# Editing a nanobody against a glyoxalase-family protein

The target was a Burkholderiales protein of the glyoxalase/bleomycin resistance protein/dioxygenase superfamily, or possibly one domain of it. The site combined β-strands and loops, with hydrophobic side chains lying among polar and charged ones.

Target sequence: MQTKINWFEIPSNDFARATRFYETLFDTTLRIEGATADLMQMAIFTSPDGDTCGCITHSEHQKPSSNGTMVYLDAGASIDTVIQRITPAGGKVYVPKTQLPDDIGYMAHFVDTEGNLIGLHAMH

Starting nanobody: EVQLVESGGGLVQAGGSLRLSCAASGFDFMILMATWYRQAPGKEREWVAAIKHHGATAYADSVKGRFTISRDNSKNTVYLQMNSLKPEDTAVYYCNVLALLRSKKVERYWGQGTQVTVSS

Co-folded model of the target and the binder:
């Protein structure tokens, strides 16, 4: 049996700020779900074909941290396009664009507006 | 596919209690969030209580302290315990489930509703 990620969650302290940051980074619109109370909202990462992989959430059970599991998000056609948006959107580049060996692409690390440490990967 | 069946509605006197159940059936899904809504005749549907898969809950001000939402993951069932019922709680109560499916789609499902009538 092959291990896969079914769902990941990025916690936030300010749900609207976090949502705007990731929408800006990836030039996309996240699918907002939930009741009117802030603690019951999710912003879902949705691909053009409707597949999902995870969300931004606001919960007393999960708090932003740089000490947890890292996810590497797909930066798409060019990692540079996403990286250059990090600082203007309010994040911080933590590990700059790094070429990986054996033609497996590039990675970077950033800290989002909430304090989470997040990875990026792309082939170019 | 997920199907929702609400139960537990009925006629009750003011000050009484009812427990609503929302049984979710289907294959290979996870409930991300469940929400109870209600709609009285001639009024817009309003949310009442919600629970996330992590257990976090929220309530509308009109029901805080009287209603409790809970879930039983082993049965894929969501409950609304309604205590100290008032005539203004009279409505059709709807269960709403946001589900993550095996297909990686996230879909929203509604039940058919269950009538709650609180008499003076």

Residues are numbered sequentially along each chain, not by an antibody scheme. All structures and binding outcomes here were computed rather than measured.

In the starting model, the binder's CDR1 lay against target W7, M40 and M42, CDR2 reached M40 and nearby polar residues, and CDR3 ran past target R31, E33 and G50 to T52. Each step edited the best design so far, called the template, and was compared with it.

## Step 1: M33→I

Versus the template, the M33→I variant was probably about as good a binder. In CDR1, methionine had rested against target G34, M40 and M42. The shorter, branched isoleucine lost G34 but kept both methionines, which suggested that this hydrophobic contact was enough to hold the position. The template kept M33.

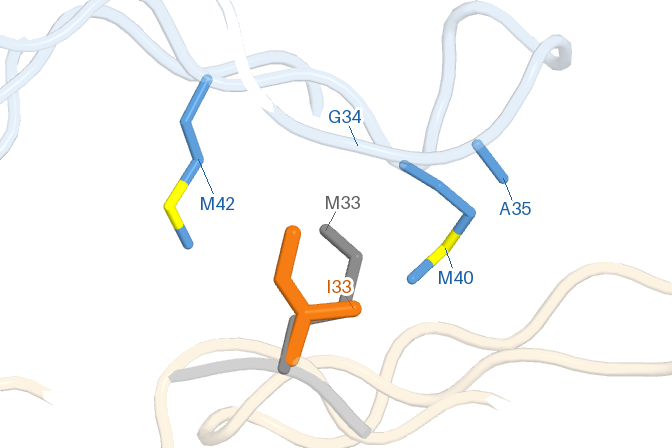
Binder edit M33→I beside target G34, A35, M40 and M42, with the old side chain gray, the new one orange and target residues blue. These views use one predicted model apiece and draw its polar contacts as dashes; some don't hold up in repeat predictions, and the text doesn't count them.

## Step 2: L98→F

In this binder, L98→F reduced predicted binding. The CDR3 leucine had touched target E33, and phenylalanine also reached R31, M42 and I44. However, binder V106 lost its packing against R31, so the ring may have crowded a neighbour that already fitted well. The edit was dropped.

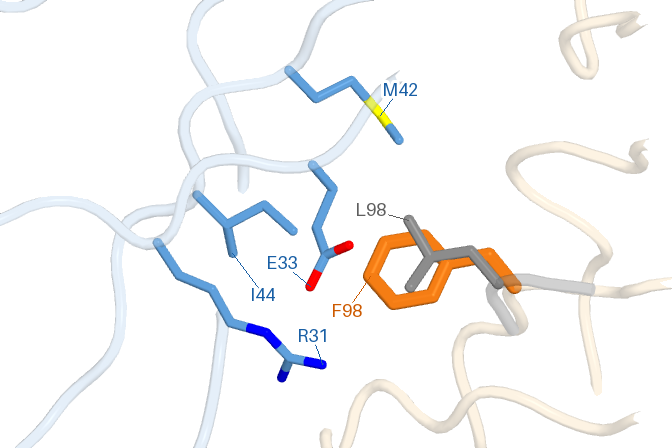
Binder edit L98→F among target R31, E33, M42 and I44.

## Step 3: L100→W

For L100→W, the predicted call was worse. Tryptophan preserved this CDR3 position's contact with target W7, added N6 and hydrogen-bonded to T52. These apparent gains did not explain the loss, and L100 stayed.

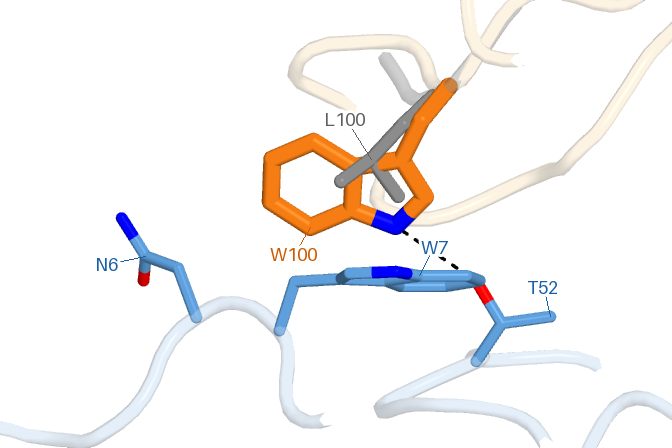
Binder edit L100→W near target N6, W7 and T52.

## Step 4: L32→W and V106→W

Adding L32→W and V106→W was expected to make binding far weaker. Binder L32 had leaned on target W7 and M42, while V106 sat among W7, R31, I44 and T52. The variant could not be placed reliably on the target. Two bulky rings around W7 may have overfilled the space, though neither was tested alone. Both were discarded.

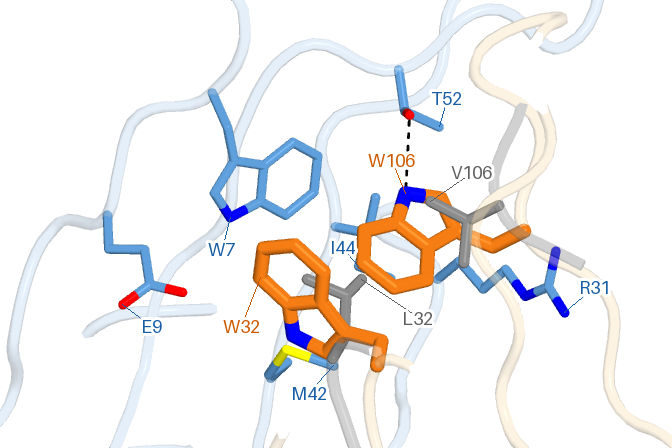
Binder edits V106→W and L32→W with target W7, E9, R31, M42, I44 and T52.

## Step 5: L98→F and S103→N

Introduced into the template, L98→F and S103→N produced a predicted loss in binding. Phenylalanine again spread beyond target E33 to R31, M42 and I44, while asparagine, like serine, only grazed D51. Binder K52 lost its contact with target M42 and its hydrogen bond to the H58 backbone. Since L98→F had been unfavorable alone, it could account for the result. Neither edit was kept.

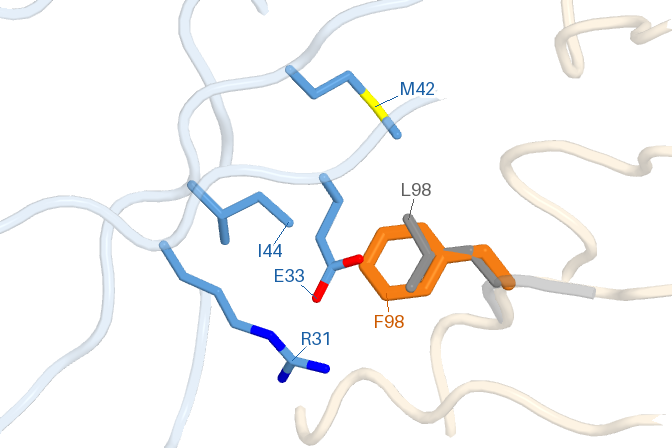
Binder edit L98→F with target R31, E33, M42 and I44.

## Step 6: S103→V and E107→I

With S103→V and E107→I engineered in, the target was predicted to find the binder a looser partner. Valine merely brushed target D51, as serine had, and isoleucine gave up the glutamate's faint contact with R31. Both edits put hydrophobic groups at the CDR3 fringe with little to bury them against, a possible reason for the loss. The template was unchanged.

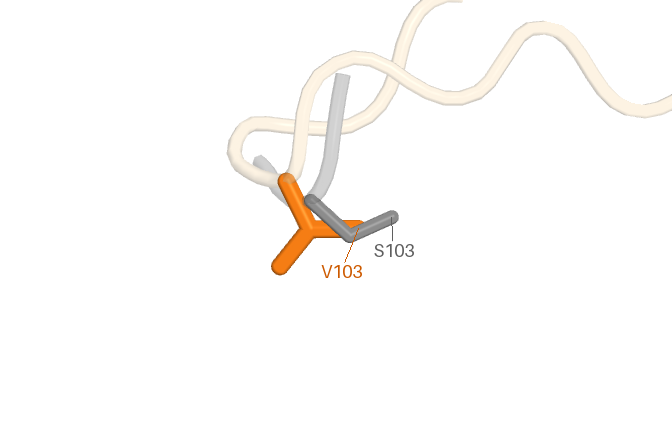
Binder edit S103→V, with no target residue near enough to be drawn.

## Step 7: S103→I and R108→M

Versus the template, the variant with S103→I and R108→M was probably the weaker binder. Position 103 remained marginal to target D51. Binder R108 had formed a salt bridge with target E33, which the uncharged methionine scarcely reached. Losing that charge pair was the likeliest cause, although it was not isolated. Both edits were dropped.

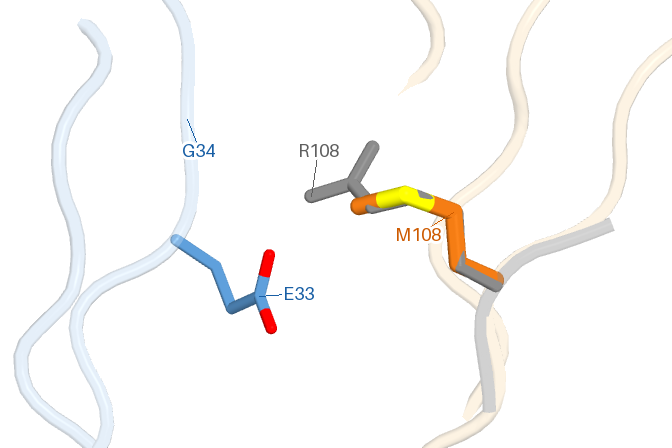
Binder edit R108→M beside target E33 and G34.

## Step 8: S103→T

In this binder, S103→T did not appreciably alter predicted binding. Threonine retained a hydroxyl and the same glancing contact with target D51, so its extra methyl group apparently had little to do. Serine stayed.

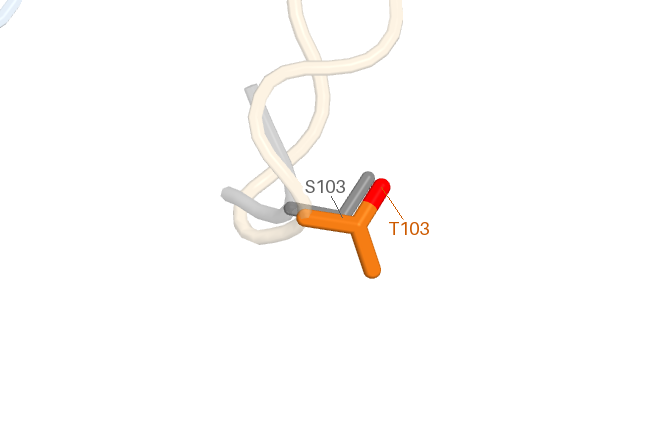
Binder edit S103→T, with no target residue close enough to appear.

## Step 9: M33→V and V106→E

For M33→V with V106→E, the predicted call was far worse. No dependable arrangement of the complex emerged. Valine shortened the side chain that had met target G34, M40 and M42, and glutamate put a charge where binder V106 had nestled against target W7 and I44. Because isoleucine had been tolerated at 33, the charge was the stronger suspect. Neither edit was kept.

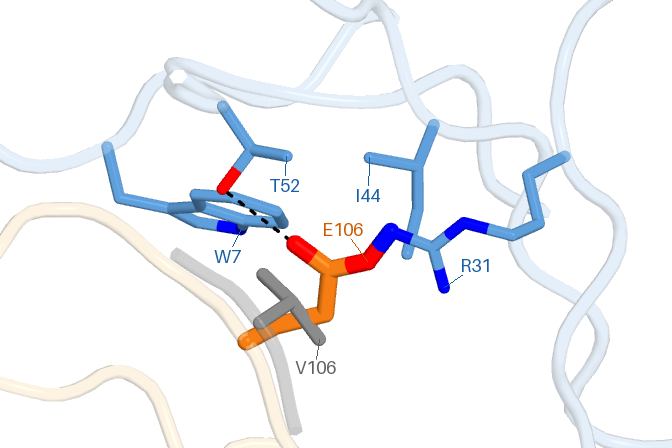
Binder edit V106→E with target W7, R31, I44 and T52.

## Step 10: A56→D and L100→F

Adding A56→D and L100→F was expected to make binding tighter. In CDR2, alanine had only skimmed target M40, S59 and H61. Aspartate settled against S59 and hydrogen-bonded to it and to the E60 backbone, as suits a short acceptor facing a polar loop. Phenylalanine kept target W7 and added N6, while binder K52 lost contact with M42. The credit could not be divided, and both edits entered the template.

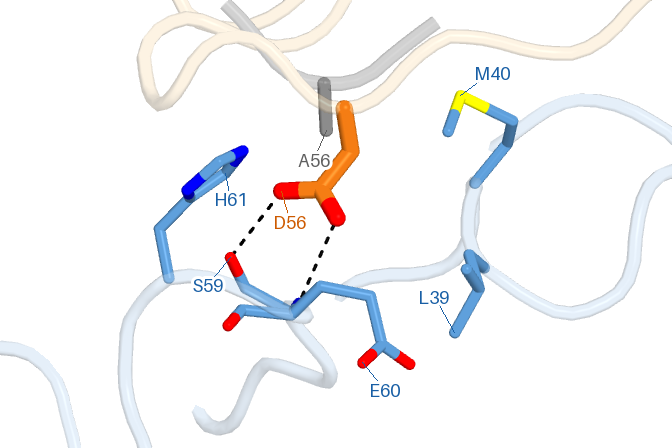
Binder edit A56→D near target L39, M40, S59, E60 and H61.

## Step 11: D56→G and F100→Y

Introduced into the new template, D56→G and F100→Y produced a predicted loss in binding. Glycine surrendered the hydrogen bonds to target S59 and E60. Tyrosine kept N6 and W7, reached T52 and bonded to the N6 backbone, while binder framework residues Y37 and W47 gained contacts with target A35 and L39, respectively. Removing the aspartate plausibly outweighed all this, though tyrosine may also have cost something. D56 and F100 stayed.

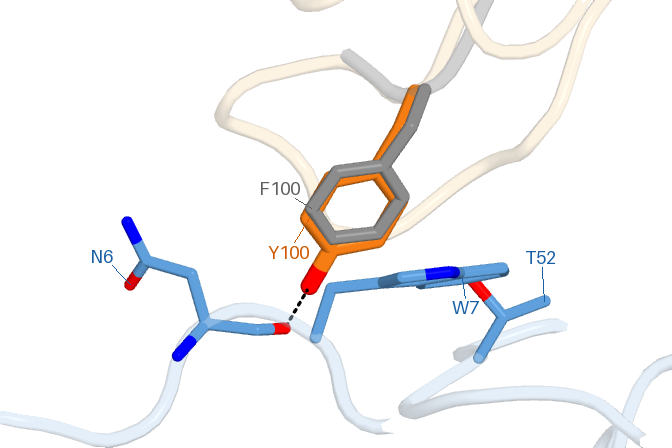
Binder edit F100→Y beside target N6, W7 and T52.

## Step 12: K52→Q

With K52→Q engineered in, the target was predicted to find the binder a tighter partner. The CDR2 lysine had lain against target M40 and hydrogen-bonded to T57 and the backbones of L39 and H58. Glutamine kept only M40 in this model, and binder W47 lost target A35. The contacts did not explain the gain, but a neutral amide may have been cheaper to bury than a charge. Q52 joined the template.

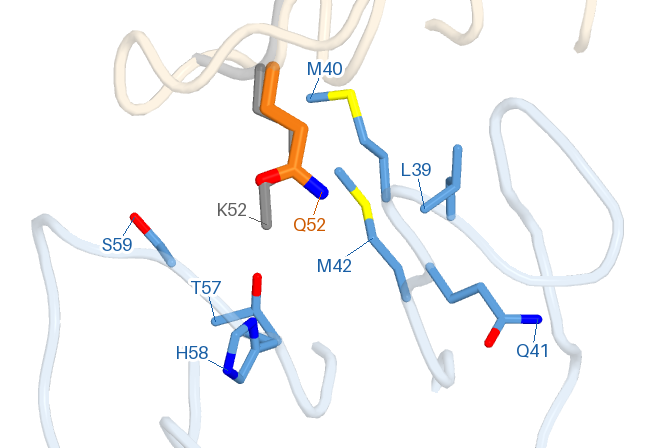
Binder edit K52→Q among target L39, M40, Q41, M42, T57, H58 and S59.

## Step 13: D56→N and K104→R

Versus the template, the variant with D56→N and K104→R was probably the weaker binder. Aspartate had been hydrogen-bonding to target S59, H61 and the E60 backbone. Asparagine touched M40, S59 and H61 but bonded only through its own backbone, to H61, and binder H54 lost target T57 and S59. Arginine preserved the lysine's main-chain pairing with target T52 and stayed near N6 and D51. The larger disturbance pointed to position 56, without proving it. Both edits were dropped.

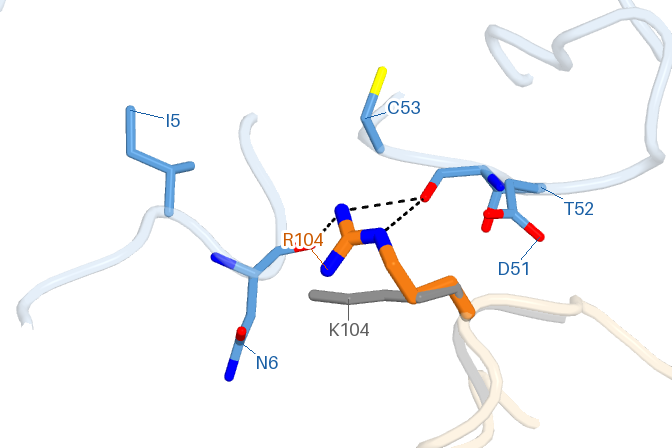
Binder edit K104→R with target I5, N6, D51, T52 and C53.

## Step 14: D56→R

In this binder, D56→R sharply reduced predicted binding. Arginine lay against target M40 and S59 and bonded to the H58 backbone, but the aspartate's bonds to S59, E60 and H61 vanished. Binder H54 also lost target T57. This single edit supported the inference that the loop preferred a compact acceptor to a long, positive donor. D56 stayed.

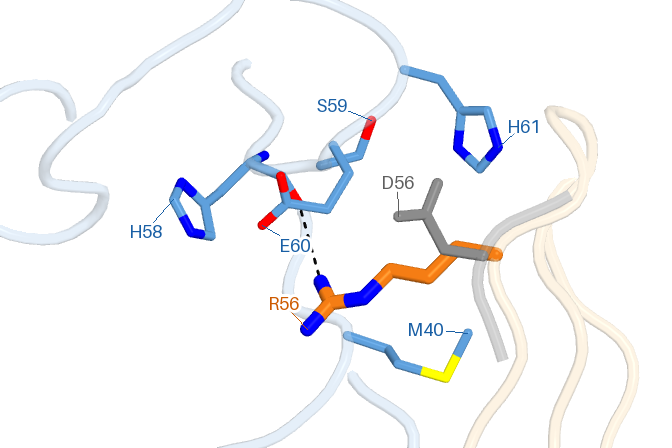
Binder edit D56→R near target M40, H58, S59, E60 and H61.

## Step 15: E107→D

For E107→D, the predicted call was no real difference. Both acids made only faint contact with target R31, so shortening the side chain probably mattered little. Binder Q52 gained a hydrogen bond to the target's M40 backbone without evident benefit. E107 was retained.

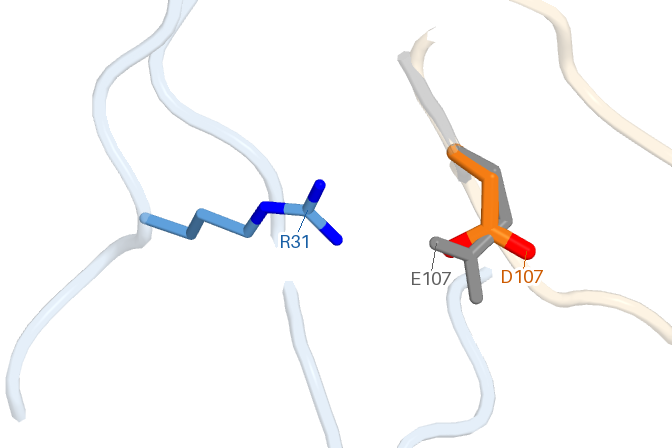
Binder edit E107→D beside target R31.

## Step 16: M33→F and A58→L

Adding M33→F and A58→L was expected to make binding tighter. In this template, binder M33 had touched target G34, A35 and M40, and phenylalanine extended the contact to Q41 and M42. In CDR2, leucine kept the alanine's contact with target M40 and added L39. Binder T35 also gained a hydrogen bond to the target's A35 backbone. Together, the larger side chains seemed to cover the hydrophobic patch more fully, and both were carried forward.

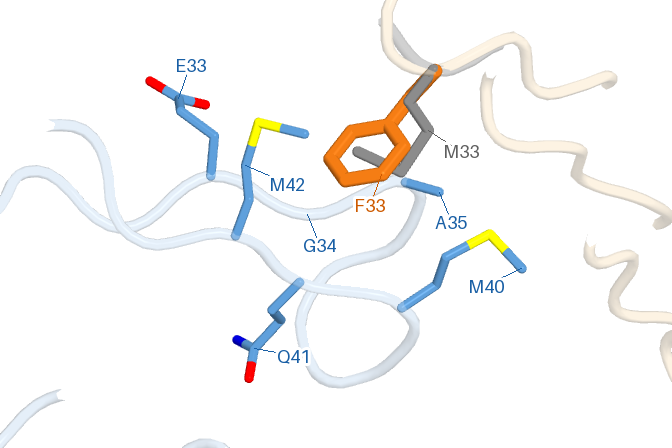
Binder edit M33→F with target E33, G34, A35, M40, Q41 and M42.

## Step 17: F33→W

Introduced into the template, F33→W produced a large predicted loss in binding. Tryptophan touched target E33, G34 and A35 but abandoned M40, Q41 and M42. Binder Q52 traded its bond to the target's H58 backbone for one to T57, and binder R108 lost its bond to the G34 backbone. The double ring was apparently too large to sit against the methionines. F33 stayed.

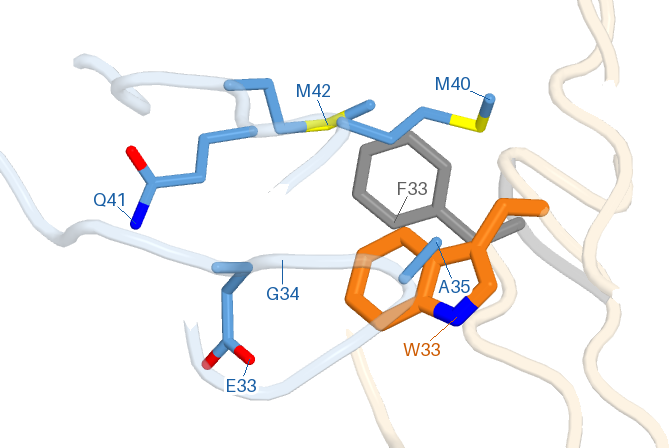
Binder edit F33→W among target E33, G34, A35, M40, Q41 and M42.

## Step 18: L32→A and F100→P

With L32→A and F100→P engineered in, the target was predicted to find the binder an essentially unchanged partner. Alanine lost target W7 and only grazed M42, while proline kept W7 but lost N6. Binder K104, K105 and V106 also shed contacts with target N6, G50 and R31, respectively. Binder F29, however, came to rest against N6 and W7, perhaps compensating. The template was left as it was.

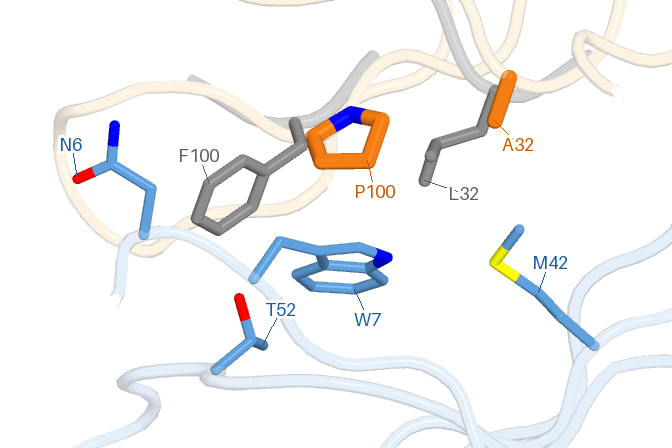
Binder edits F100→P and L32→A near target N6, W7, M42 and T52.

## The resulting design

The best design was the template from step 16, carrying M33→F, K52→Q, A56→D, A58→L and L100→F. It was predicted to bind far better than the starting nanobody, with a confidently modelled interface.

Final sequence: EVQLVESGGGLVQAGGSLRLSCAASGFDFMILFATWYRQAPGKEREWVAAIQHHGDTLYADSVKGRFTISRDNSKNTVYLQMNSLKPEDTAVYYCNVLAFLRSKKVERYWGQGTQVTVSS

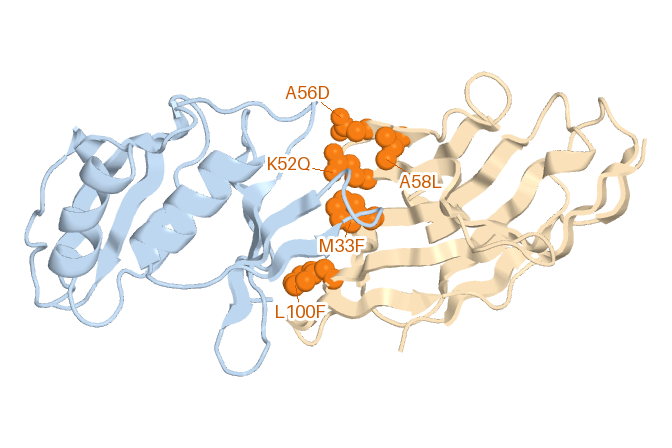
The whole final complex, with the target pale blue, the binder pale orange and the side chains that differ from the start as orange spheres.

## What this target wants

The predictions favored hydrophobic cover for target L39, M40 and M42, supplied jointly by binder F33 and L58. Beside M40, binder position 52 did better with neutral glutamine than with lysine. The target's S59 to H61 loop favored aspartate at binder 56, while binder H53 and H54 hydrogen-bonded to target E9.

Around target W7, the models favored a compact hydrophobic residue at binder 106, with leucine at nearby 98. Binder L32 and F100 also covered W7, but could be replaced together at little predicted cost. Binder K104's backbone pairing with target T52 and the salt bridges from binder K105 to target D51 and binder R108 to target E33 completed the interface. The peripheral binder positions 103 and 107 accepted conservative polar changes.

The predictions argued against tryptophan at binder 33 or 100, phenylalanine at 98 and arginine at 56. Less certainly, since these came in pairs, they disfavored tryptophan at 32, bulk or charge at 106, hydrophobic residues at the CDR3 fringe and loss of R108. Overall, they favored side chains matched to the local space and polarity over those that simply made more contacts.